Exploring a nanobody's interface with a DinB-like protein

The starting design is a 121-residue nanobody that sits against a largely helical surface of its target, a DinB-like domain-containing protein from the Bacteroidota/Chlorobiota group. All structures and binding effects here are computed, and none has been tested experimentally.

The target sequence: MNQSSINIEARTVLIQLIDSINQLTYDEYTQKIGLLSNATIGEHTRHIIELFQQLLVGYESKNINYDKRKRDIHIQENVDFAIECIANVIQNLEKDNKTLYLTTLYNNQDIITITNYHRELMYNIEHCIHHQAIIKIAFLYFEKTNIDENFGVAKSTIEYREQGIQ

The starting nanobody: QVQLVESGGGLVQAGGSLRLSCAASGFINNAVSMHWYRQAPGKEREWVAAIYLVIDFRHYADSVKGRFTISRDNAKNTVYLQMNSLKPEDTAVYYCNVRKFISPTEYEEYWGQGTQVTVSS

Co-folded model of the target and the binder:
Amino acid sequence: MNQSSINIEARTVLIQLIDSINQLTYDEYTQKIGLLSNATIGEHTRHIIELFQQLLVGYESKNINYDKRKRDIHIQENVDFAIECIANVIQNLEKDNKTLYLTTLYNNQDIITITNYHRELMYNIEHCIHHQAIIKIAFLYFEKTNIDENFGVAKSTIEYREQGIQ
Amino acid sequence: QVQLVESGGGLVQAGGSLRLSCAASGFINNAVSMHWYRQAPGKEREWVAAIYLVIDFRHYADSVKGRFTISRDNAKNTVYLQMNSLKPEDTAVYYCNVRKFISPTEYEEYWGQGTQVTVSS
């Protein structure tokens, strides 16, 4: 069976996240970094994971609300557990594309928007790449250079580069 | 109900090798990862190695990297820890651990009873 290209992309960015945080000590993962407004790499990693998790939580009921995600401090404090959570997300990505209903708080009212699983995966991929770009800045702070050049880079930019256009 | 039985521990001279086994019964195929931990007398339990089943990724603590190898035999529901170039500092009770997610955000942990590894000088 063909895996959809969006599932492949989600797996790709999540494996890239694993490869980046796997290099970190506990101190590096949990250190507050001024350039990141005193956030940690662990906090950015947790945010990525929890949005994916919330999509998966709401898939069966068709009701997605990212504001109701459970905060789990273990994800932001423990690289092993973060990798565990990422692996579990990857294990559950392959699902039929179906209509979903997204609840968002807007001007103190809940607004329901019609969406679908693939579009929410696209949102999560872009959200992941956004936080990866922030994590990349933290790697420069720690003087780590062993990260993929495409880490935190939008897919359209990668494809442009691969065409050799510059 | 997951039951984990470790085996393969024993007494070995420094520089020697041991192979630990963790045999699982029950629904290990639903597990996301299997881990080895160790605990020396008077010390806190420390993580040693992991294998993440769906992504076939292996991860090691710095203290054992290059000396220990985690592997699996899916046919036997068994995970192994090959320990080479053993040092007295590796002396500990080694525990097998399985993590299984029961929802996208909630998991259960299962532990074996441990197997003793003693490395003499």

Numbering runs sequentially along each chain, without an antibody scheme. All three binding loops take part. In CDR1, Ser33 and His35 hydrogen-bond to the target's Glu84. CDR2 reaches target residues including Ile18, Asn22 and Asp80, while CDR3 lies across others, including Val57, Phe81 and Cys85. Each variant is built on and compared with the best design so far, the working design, and its substitutions carry forward only if it does better.

Would the variant with p.Ser33Leu, p.Tyr52Asn and p.Ser103Met be a stronger or a weaker candidate for binding? Weaker, by prediction. Leucine cannot make the hydrogen bond that Ser33 offers the target's Glu84. The short Asn52 also gives up tyrosine's bond to the target's Asp80 backbone and its contact with Ile83 and Glu84. Either loss could matter, whereas Met103 stays at the fringe of the interface.

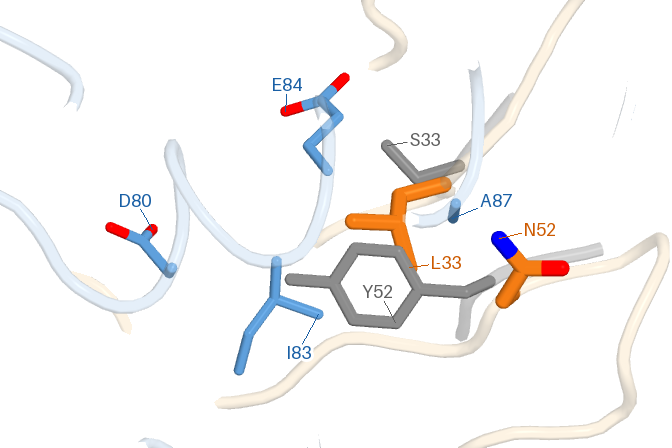
The p.Tyr52Asn and p.Ser33Leu substitutions, with old side chains in gray, new ones in orange, and target Asp80, Ile83, Glu84 and Ala87 in blue. Here and below, any dashes link polar atoms that lie close in one sampled model; some don't hold up in repeat predictions, and the text doesn't count them.

What happens to affinity when p.Ile55Phe and p.Ser103Phe are introduced? Predicted affinity falls sharply. Binder position 55 trades the target's Ile90 for Ile18 and Ala87, and Phe103 reaches target Val57. These hydrophobic pairings look reasonable, so the contacts do not explain the drop.

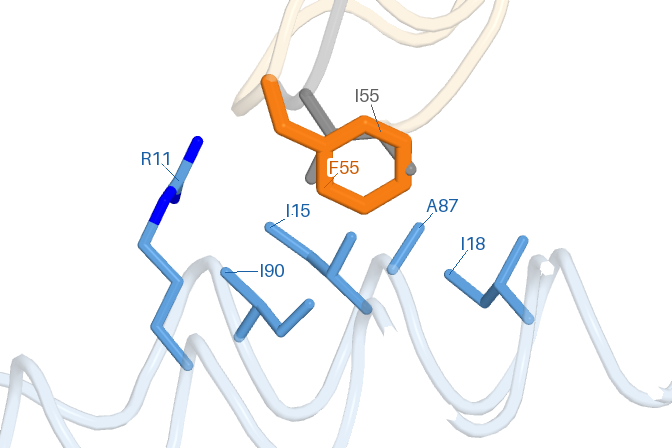
The p.Ile55Phe substitution among target Ile15, Ile18, Ala87 and Ile90.

Up, down, or flat: binding after p.Phe101Trp and p.Thr105Ile? Up, in the model. Trp101 still rests against the target's Glu84, Cys85 and Asn88, and adds a hydrogen bond to Glu84, something a phenylalanine ring cannot donate. Ile105 keeps target Gln53 and gains Val57, a natural partner for a nonpolar side chain. Either substitution may supply the benefit, and both enter the working design.

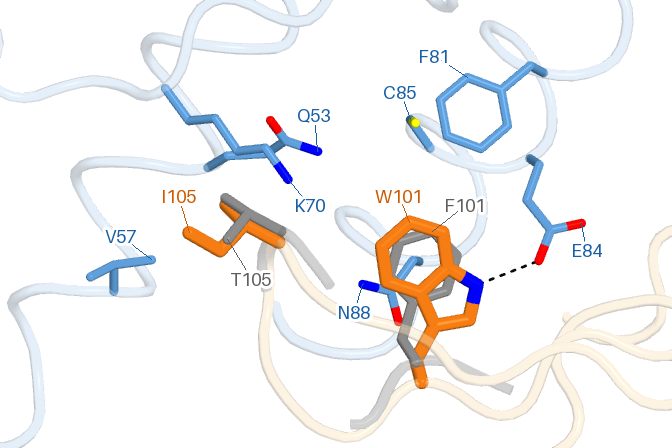
The p.Phe101Trp and p.Thr105Ile substitutions with target Gln53, Val57, Glu84, Cys85 and Asn88.

Is the variant with p.Ser103Glu and p.Tyr107Glu worse at binding than the working design? Yes, it is predicted to be far worse. Beforehand, Tyr107 leans on the target's Phe81 and Ser103 grazes its Asn88. Afterward, the nanobody cannot be placed reliably, so the new contacts are unknown. Losing an aromatic contact while bringing negative charge toward an acidic patch is a plausible cause.

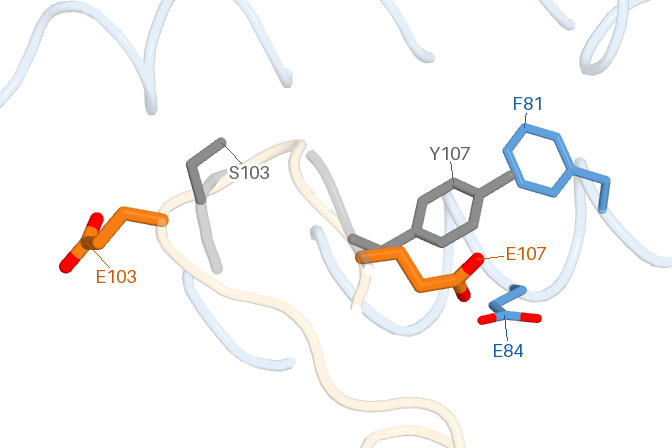
The p.Tyr107Glu and p.Ser103Glu substitutions with target Phe81 and Glu84.

Are p.Val32Phe, p.Trp101Glu and p.Ile105Leu together expected to enhance or reduce affinity? They are expected to reduce it greatly. Glu101 leaves tryptophan's place beside the target's Glu84 and bonds to its Gln91 and Asn92 instead, perhaps because like charges repel. The binder's Ser33 and His35 lose their bonds to Glu84 too. Phe32 and Leu105 keep their predecessors' contacts, making position 101 the likeliest culprit.

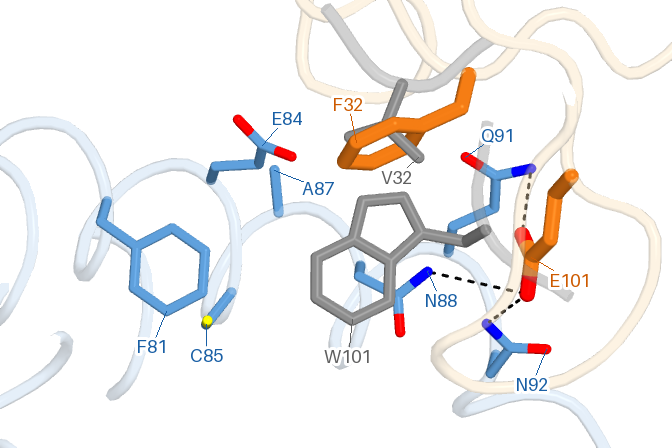
The p.Val32Phe and p.Trp101Glu substitutions near target Glu84, Asn88, Gln91 and Asn92.

How do p.Tyr52Met, p.Phe57Tyr and p.Ile105Leu rate as a change to binding? Most likely neutral, the model suggests. Met52 loses the bond to the target's Asp80 backbone but still covers Ile83, Glu84 and Ala87, hinting that coverage matters more than that bond. Tyr57 adds a hydrogen bond to target Asp19, and Leu105 touches the same residues as isoleucine.

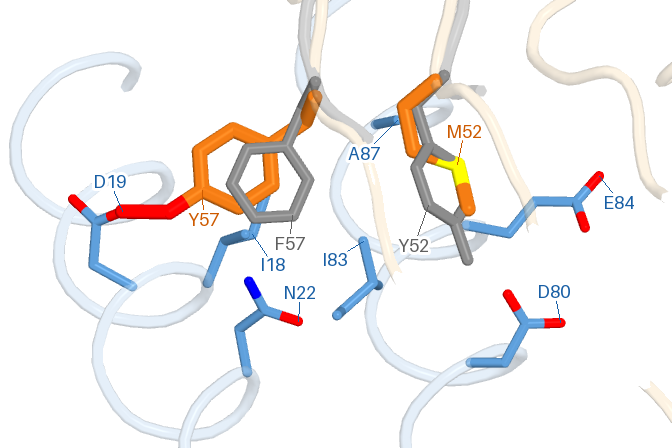
The p.Tyr52Met and p.Phe57Tyr substitutions with target Asp19, Asp80, Ile83 and Glu84.

Would p.Val54Thr, p.Phe57Tyr and p.Ser103Ala make a stronger or a weaker candidate? Neither; predicted binding is about equivalent. Tyr57 hydrogen-bonds to the target's Asp19 and Asn22 but leaves Ile83, Thr54 loses target Ile90, and Ala103 remains peripheral. New hydrogen bonds may bring little here because polar groups must give up water to form them.

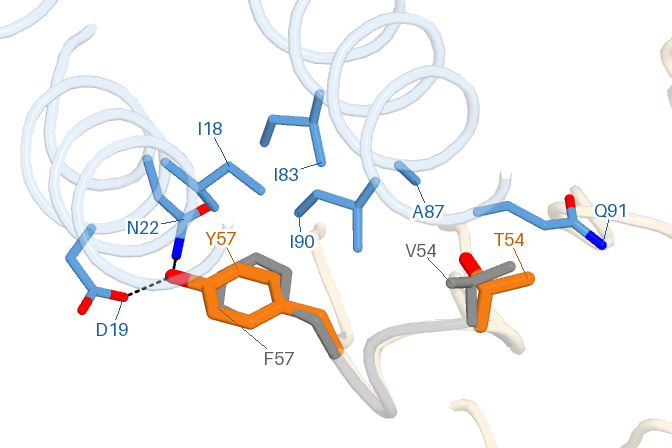
The p.Phe57Tyr and p.Val54Thr substitutions beside target Asp19, Asn22, Ile90 and Gln91.

What happens to affinity with p.Tyr52Leu, p.Ser103Arg and p.Tyr107Lys? Computed affinity falls steeply. Leu52 retains the target's Ile83 and Ala87 but loses Asp80 and Glu84. Lys107 finds no lasting partner in place of target Phe81, and Arg103 only brushes target Asn88. The added positive charges form no salt bridges, so the lost aromatic contacts probably go uncompensated.

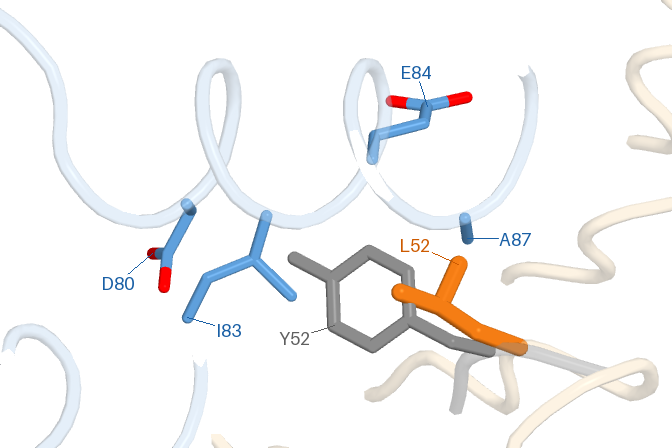
The p.Tyr52Leu substitution with target Asp80, Ile83, Glu84 and Ala87.

Up, down, or flat: binding after p.Tyr52Phe, p.Ile55Val and p.Arg58Thr? Up, by prediction. Phe52 lacks tyrosine's hydrogen bond but keeps a ring against the target's Asp80, Ile83 and Glu84. The smaller Val55 moves from target Ile90 to the hydrophobic patch of Ile15, Ile18 and Ala87. Thr58 bonds through its backbone to target Asn22, whereas arginine has no steady partner.

Nearby, the binder's Phe57 shifts toward target Ile15 and Asp19, and its framework residue Asp62 meets target Thr25. This suggests that CDR2 settles in better as a whole, though no single substitution can take the credit. All three join the working design.

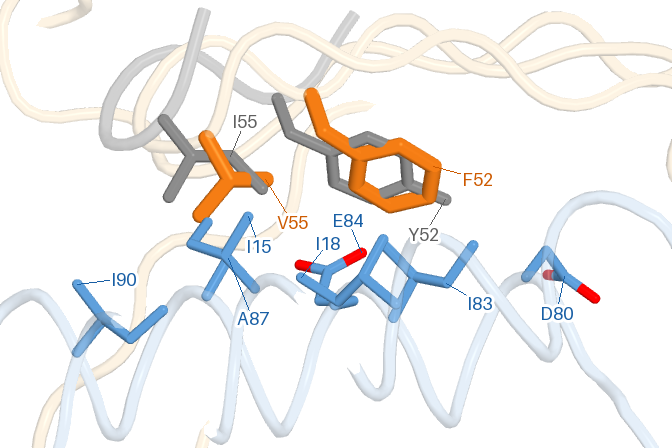
The p.Tyr52Phe and p.Ile55Val substitutions among target Ile15, Ile18, Ile83, Glu84 and Ala87.

Is the variant with p.Ser33Glu and p.Arg99His worse at binding than the working design? Yes, far worse in the model. Glu33 replaces a hydrogen bond to the target's Glu84 with a negative charge close to both that residue and Asp80. His99 can hydrogen-bond to Glu84, but arginine's salt bridge is gone. More repulsion and less attraction probably act together.

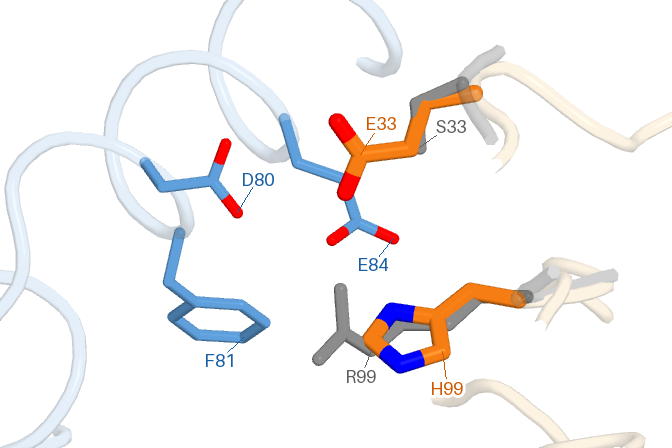
The p.Arg99His and p.Ser33Glu substitutions near target Asp80, Phe81 and Glu84.

Should p.Phe52Glu, p.Val54Ile and p.His59Tyr enhance or reduce affinity? A large reduction is expected. Glu52 touches only the target's Ala87, abandoning a surface whose Asp80 and Glu84 would likely repel it. Tyr59 exchanges histidine's bond to target Asn22 for one to the Asp80 backbone, which may also cost something. Ile54 stays against target Gln91.

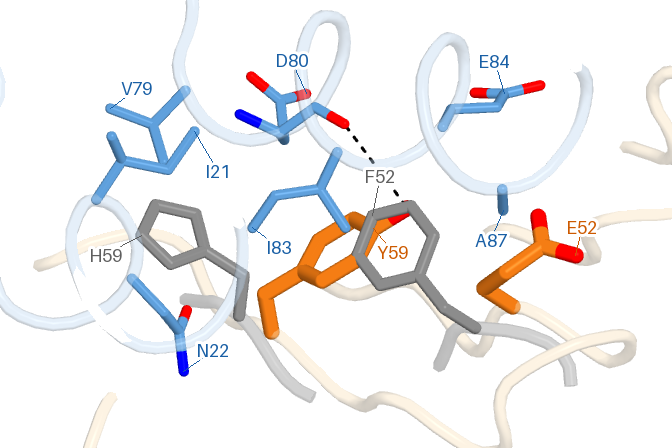
The p.His59Tyr and p.Phe52Glu substitutions with target Asn22, Asp80, Glu84 and Ala87.

How do p.Val32Thr, p.Ser33Gly and p.Thr58Gln rate? Most likely neutral for predicted binding. Thr32 and the Gly33 backbone both hydrogen-bond to the target's Glu84, perhaps offsetting the bond that Trp101 loses there. Gln58 preserves the link to target Asn22, which runs through the binder's backbone and so does not require threonine.

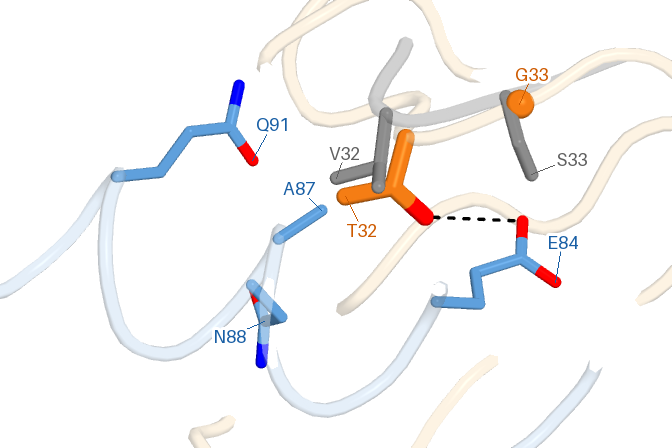
The p.Val32Thr and p.Ser33Gly substitutions beside target Glu84, Ala87 and Asn88.

Would p.Phe57Leu and p.Trp101Thr give a stronger or a weaker candidate? Much weaker, the model predicts. Little Thr101 bonds to the target's Asn88 but no longer spans Phe81, Glu84 and Cys85, and the binder's His35 loses its bond to Glu84. Leu57 leaves target Ile15, Ile18 and Asp19 for Ile83. Losing tryptophan's broad surface seems costly, although the two effects cannot be separated.

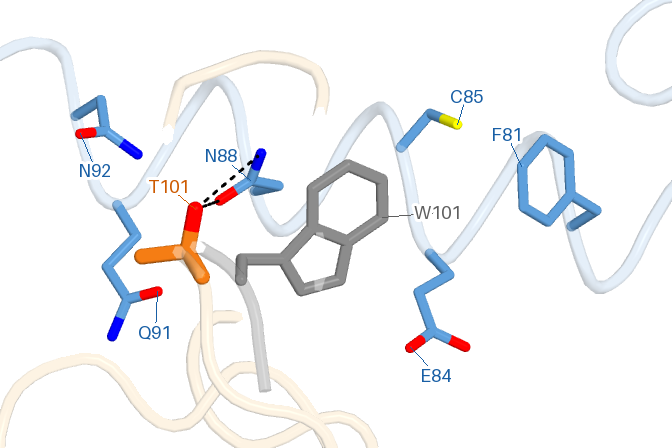
The p.Trp101Thr substitution with target Phe81, Glu84, Cys85 and Asn88.

What happens to affinity when p.Val32Asp, p.Phe57Leu and p.Tyr107Glu are introduced? Modeled affinity falls. Asp32 swaps valine's contacts with the target's Glu84, Ala87 and Asn88 for a bond to Gln91, and Leu57 again leaves target Ile18. Glu107 loses target Phe81 and sits beside Glu84, where repulsion is likely. Any of these could contribute.

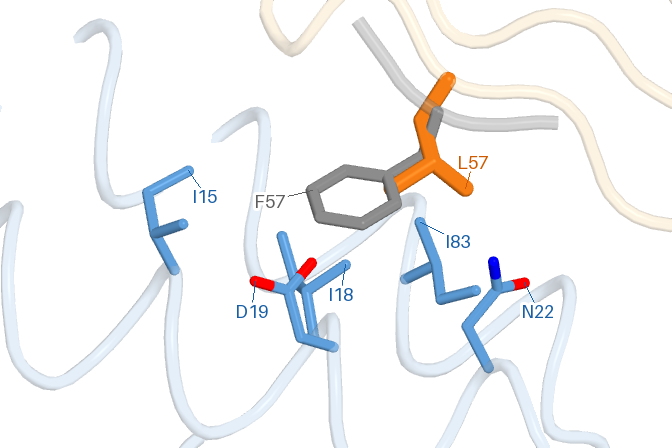
The p.Phe57Leu substitution among target Ile15, Ile18, Asn22 and Ile83.

Up, down, or flat: binding after p.Ile28Thr and p.Phe57Val? About flat, as computed. Binder position 28 has no persistent contact either way. Val57 lets go of the target's Ile15 and Asp19 but holds on to Ile18, so a ring appears dispensable here.

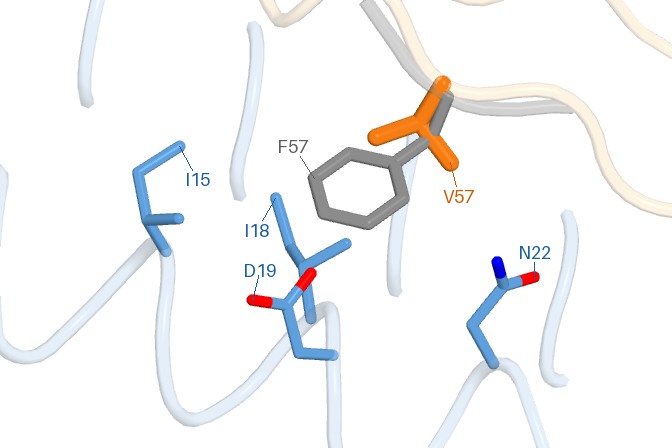
The p.Phe57Val substitution near target Ile15, Ile18, Asp19 and Asn22.

Is the variant with p.Val32Ser and p.Phe57Arg worse at binding than the working design? No, it is predicted to be roughly equivalent. Ser32 gives up valine's contacts and only skims the target's Gln91. Arg57 replaces the ring's contacts with a salt bridge to target Asp19, an attraction that may make up for the lost packing.

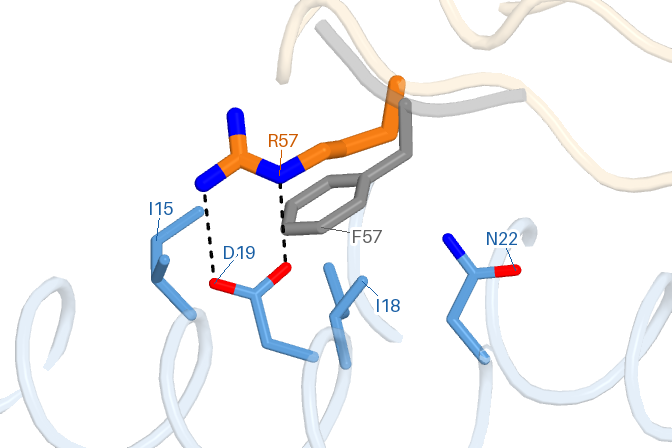
The p.Phe57Arg substitution with target Ile15, Ile18, Asp19 and Asn22.

Are p.Phe52Tyr, p.Val55Ile and p.Phe57Met expected to enhance or reduce affinity? They are expected to reduce it. Tyr52 regains its bond to the target's Asp80 backbone, but Ile55 loses target Ile18, which becomes Met57's only partner. The binder's Thr58 and Asp62 also lose their hold on target Asn22, Thr25 and Tyr26. Even conservative substitutions, it seems, can unseat their neighbors.

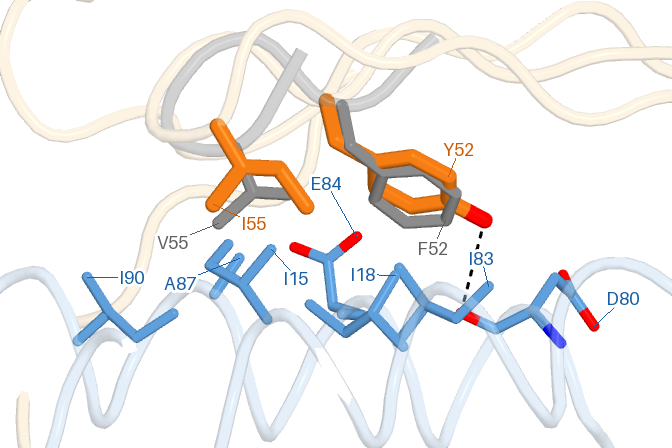
The p.Val55Ile and p.Phe52Tyr substitutions among target Ile15, Ile18, Asp80, Glu84 and Ala87.

The best design overall carries p.Tyr52Phe, p.Ile55Val, p.Arg58Thr, p.Phe101Trp and p.Thr105Ile. It is predicted to bind far better than the start, and its interface is modeled with confidence.

Its sequence: QVQLVESGGGLVQAGGSLRLSCAASGFINNAVSMHWYRQAPGKEREWVAAIFLVVDFTHYADSVKGRFTISRDNAKNTVYLQMNSLKPEDTAVYYCNVRKWISPIEYEEYWGQGTQVTVSS

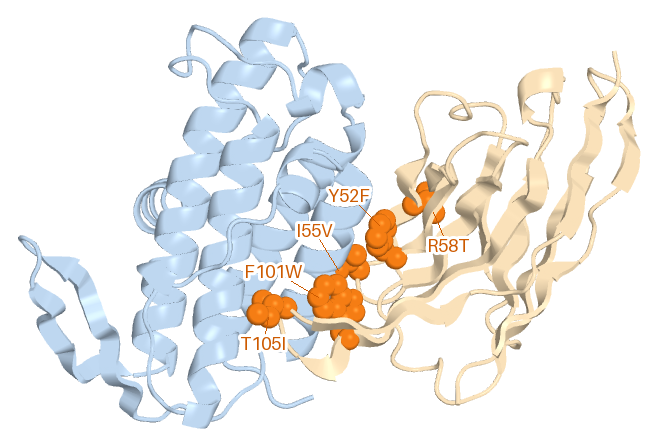
The final complex, with the target in pale blue, the binder in pale orange and side chains that differ from the start as orange spheres.

What does this target want? Because every variant combines substitutions, the lessons for single positions are inferences. Above all, the predictions favor surrounding the target's Glu84 with partners: hydrogen bonds from binder positions 33 and 35, a salt bridge from Arg99, and the broad ring of Trp101.

Around that center they favor nonpolar contact, with binder Phe52 over target Ile83 and Glu84, a compact Val55 against target Ile15 and Ile18, isoleucine or leucine at 105 against target Val57, and Tyr107 on target Phe81. The binder's His59 and the backbone at 58 hold target Asn22. Binder position 57 is more forgiving, since tyrosine, valine and arginine all appear in neutral variants, though leucine and methionine appear only in poorer ones.

The predictions disfavor shrinking the side chain at 101, losing position 52's contact with target Glu84, and replacing Tyr107 with either charge. Most consistently, they disfavor acid facing the target's Asp80 and Glu84: every variant with glutamate at binder position 33, 52, 101 or 107 fares worse.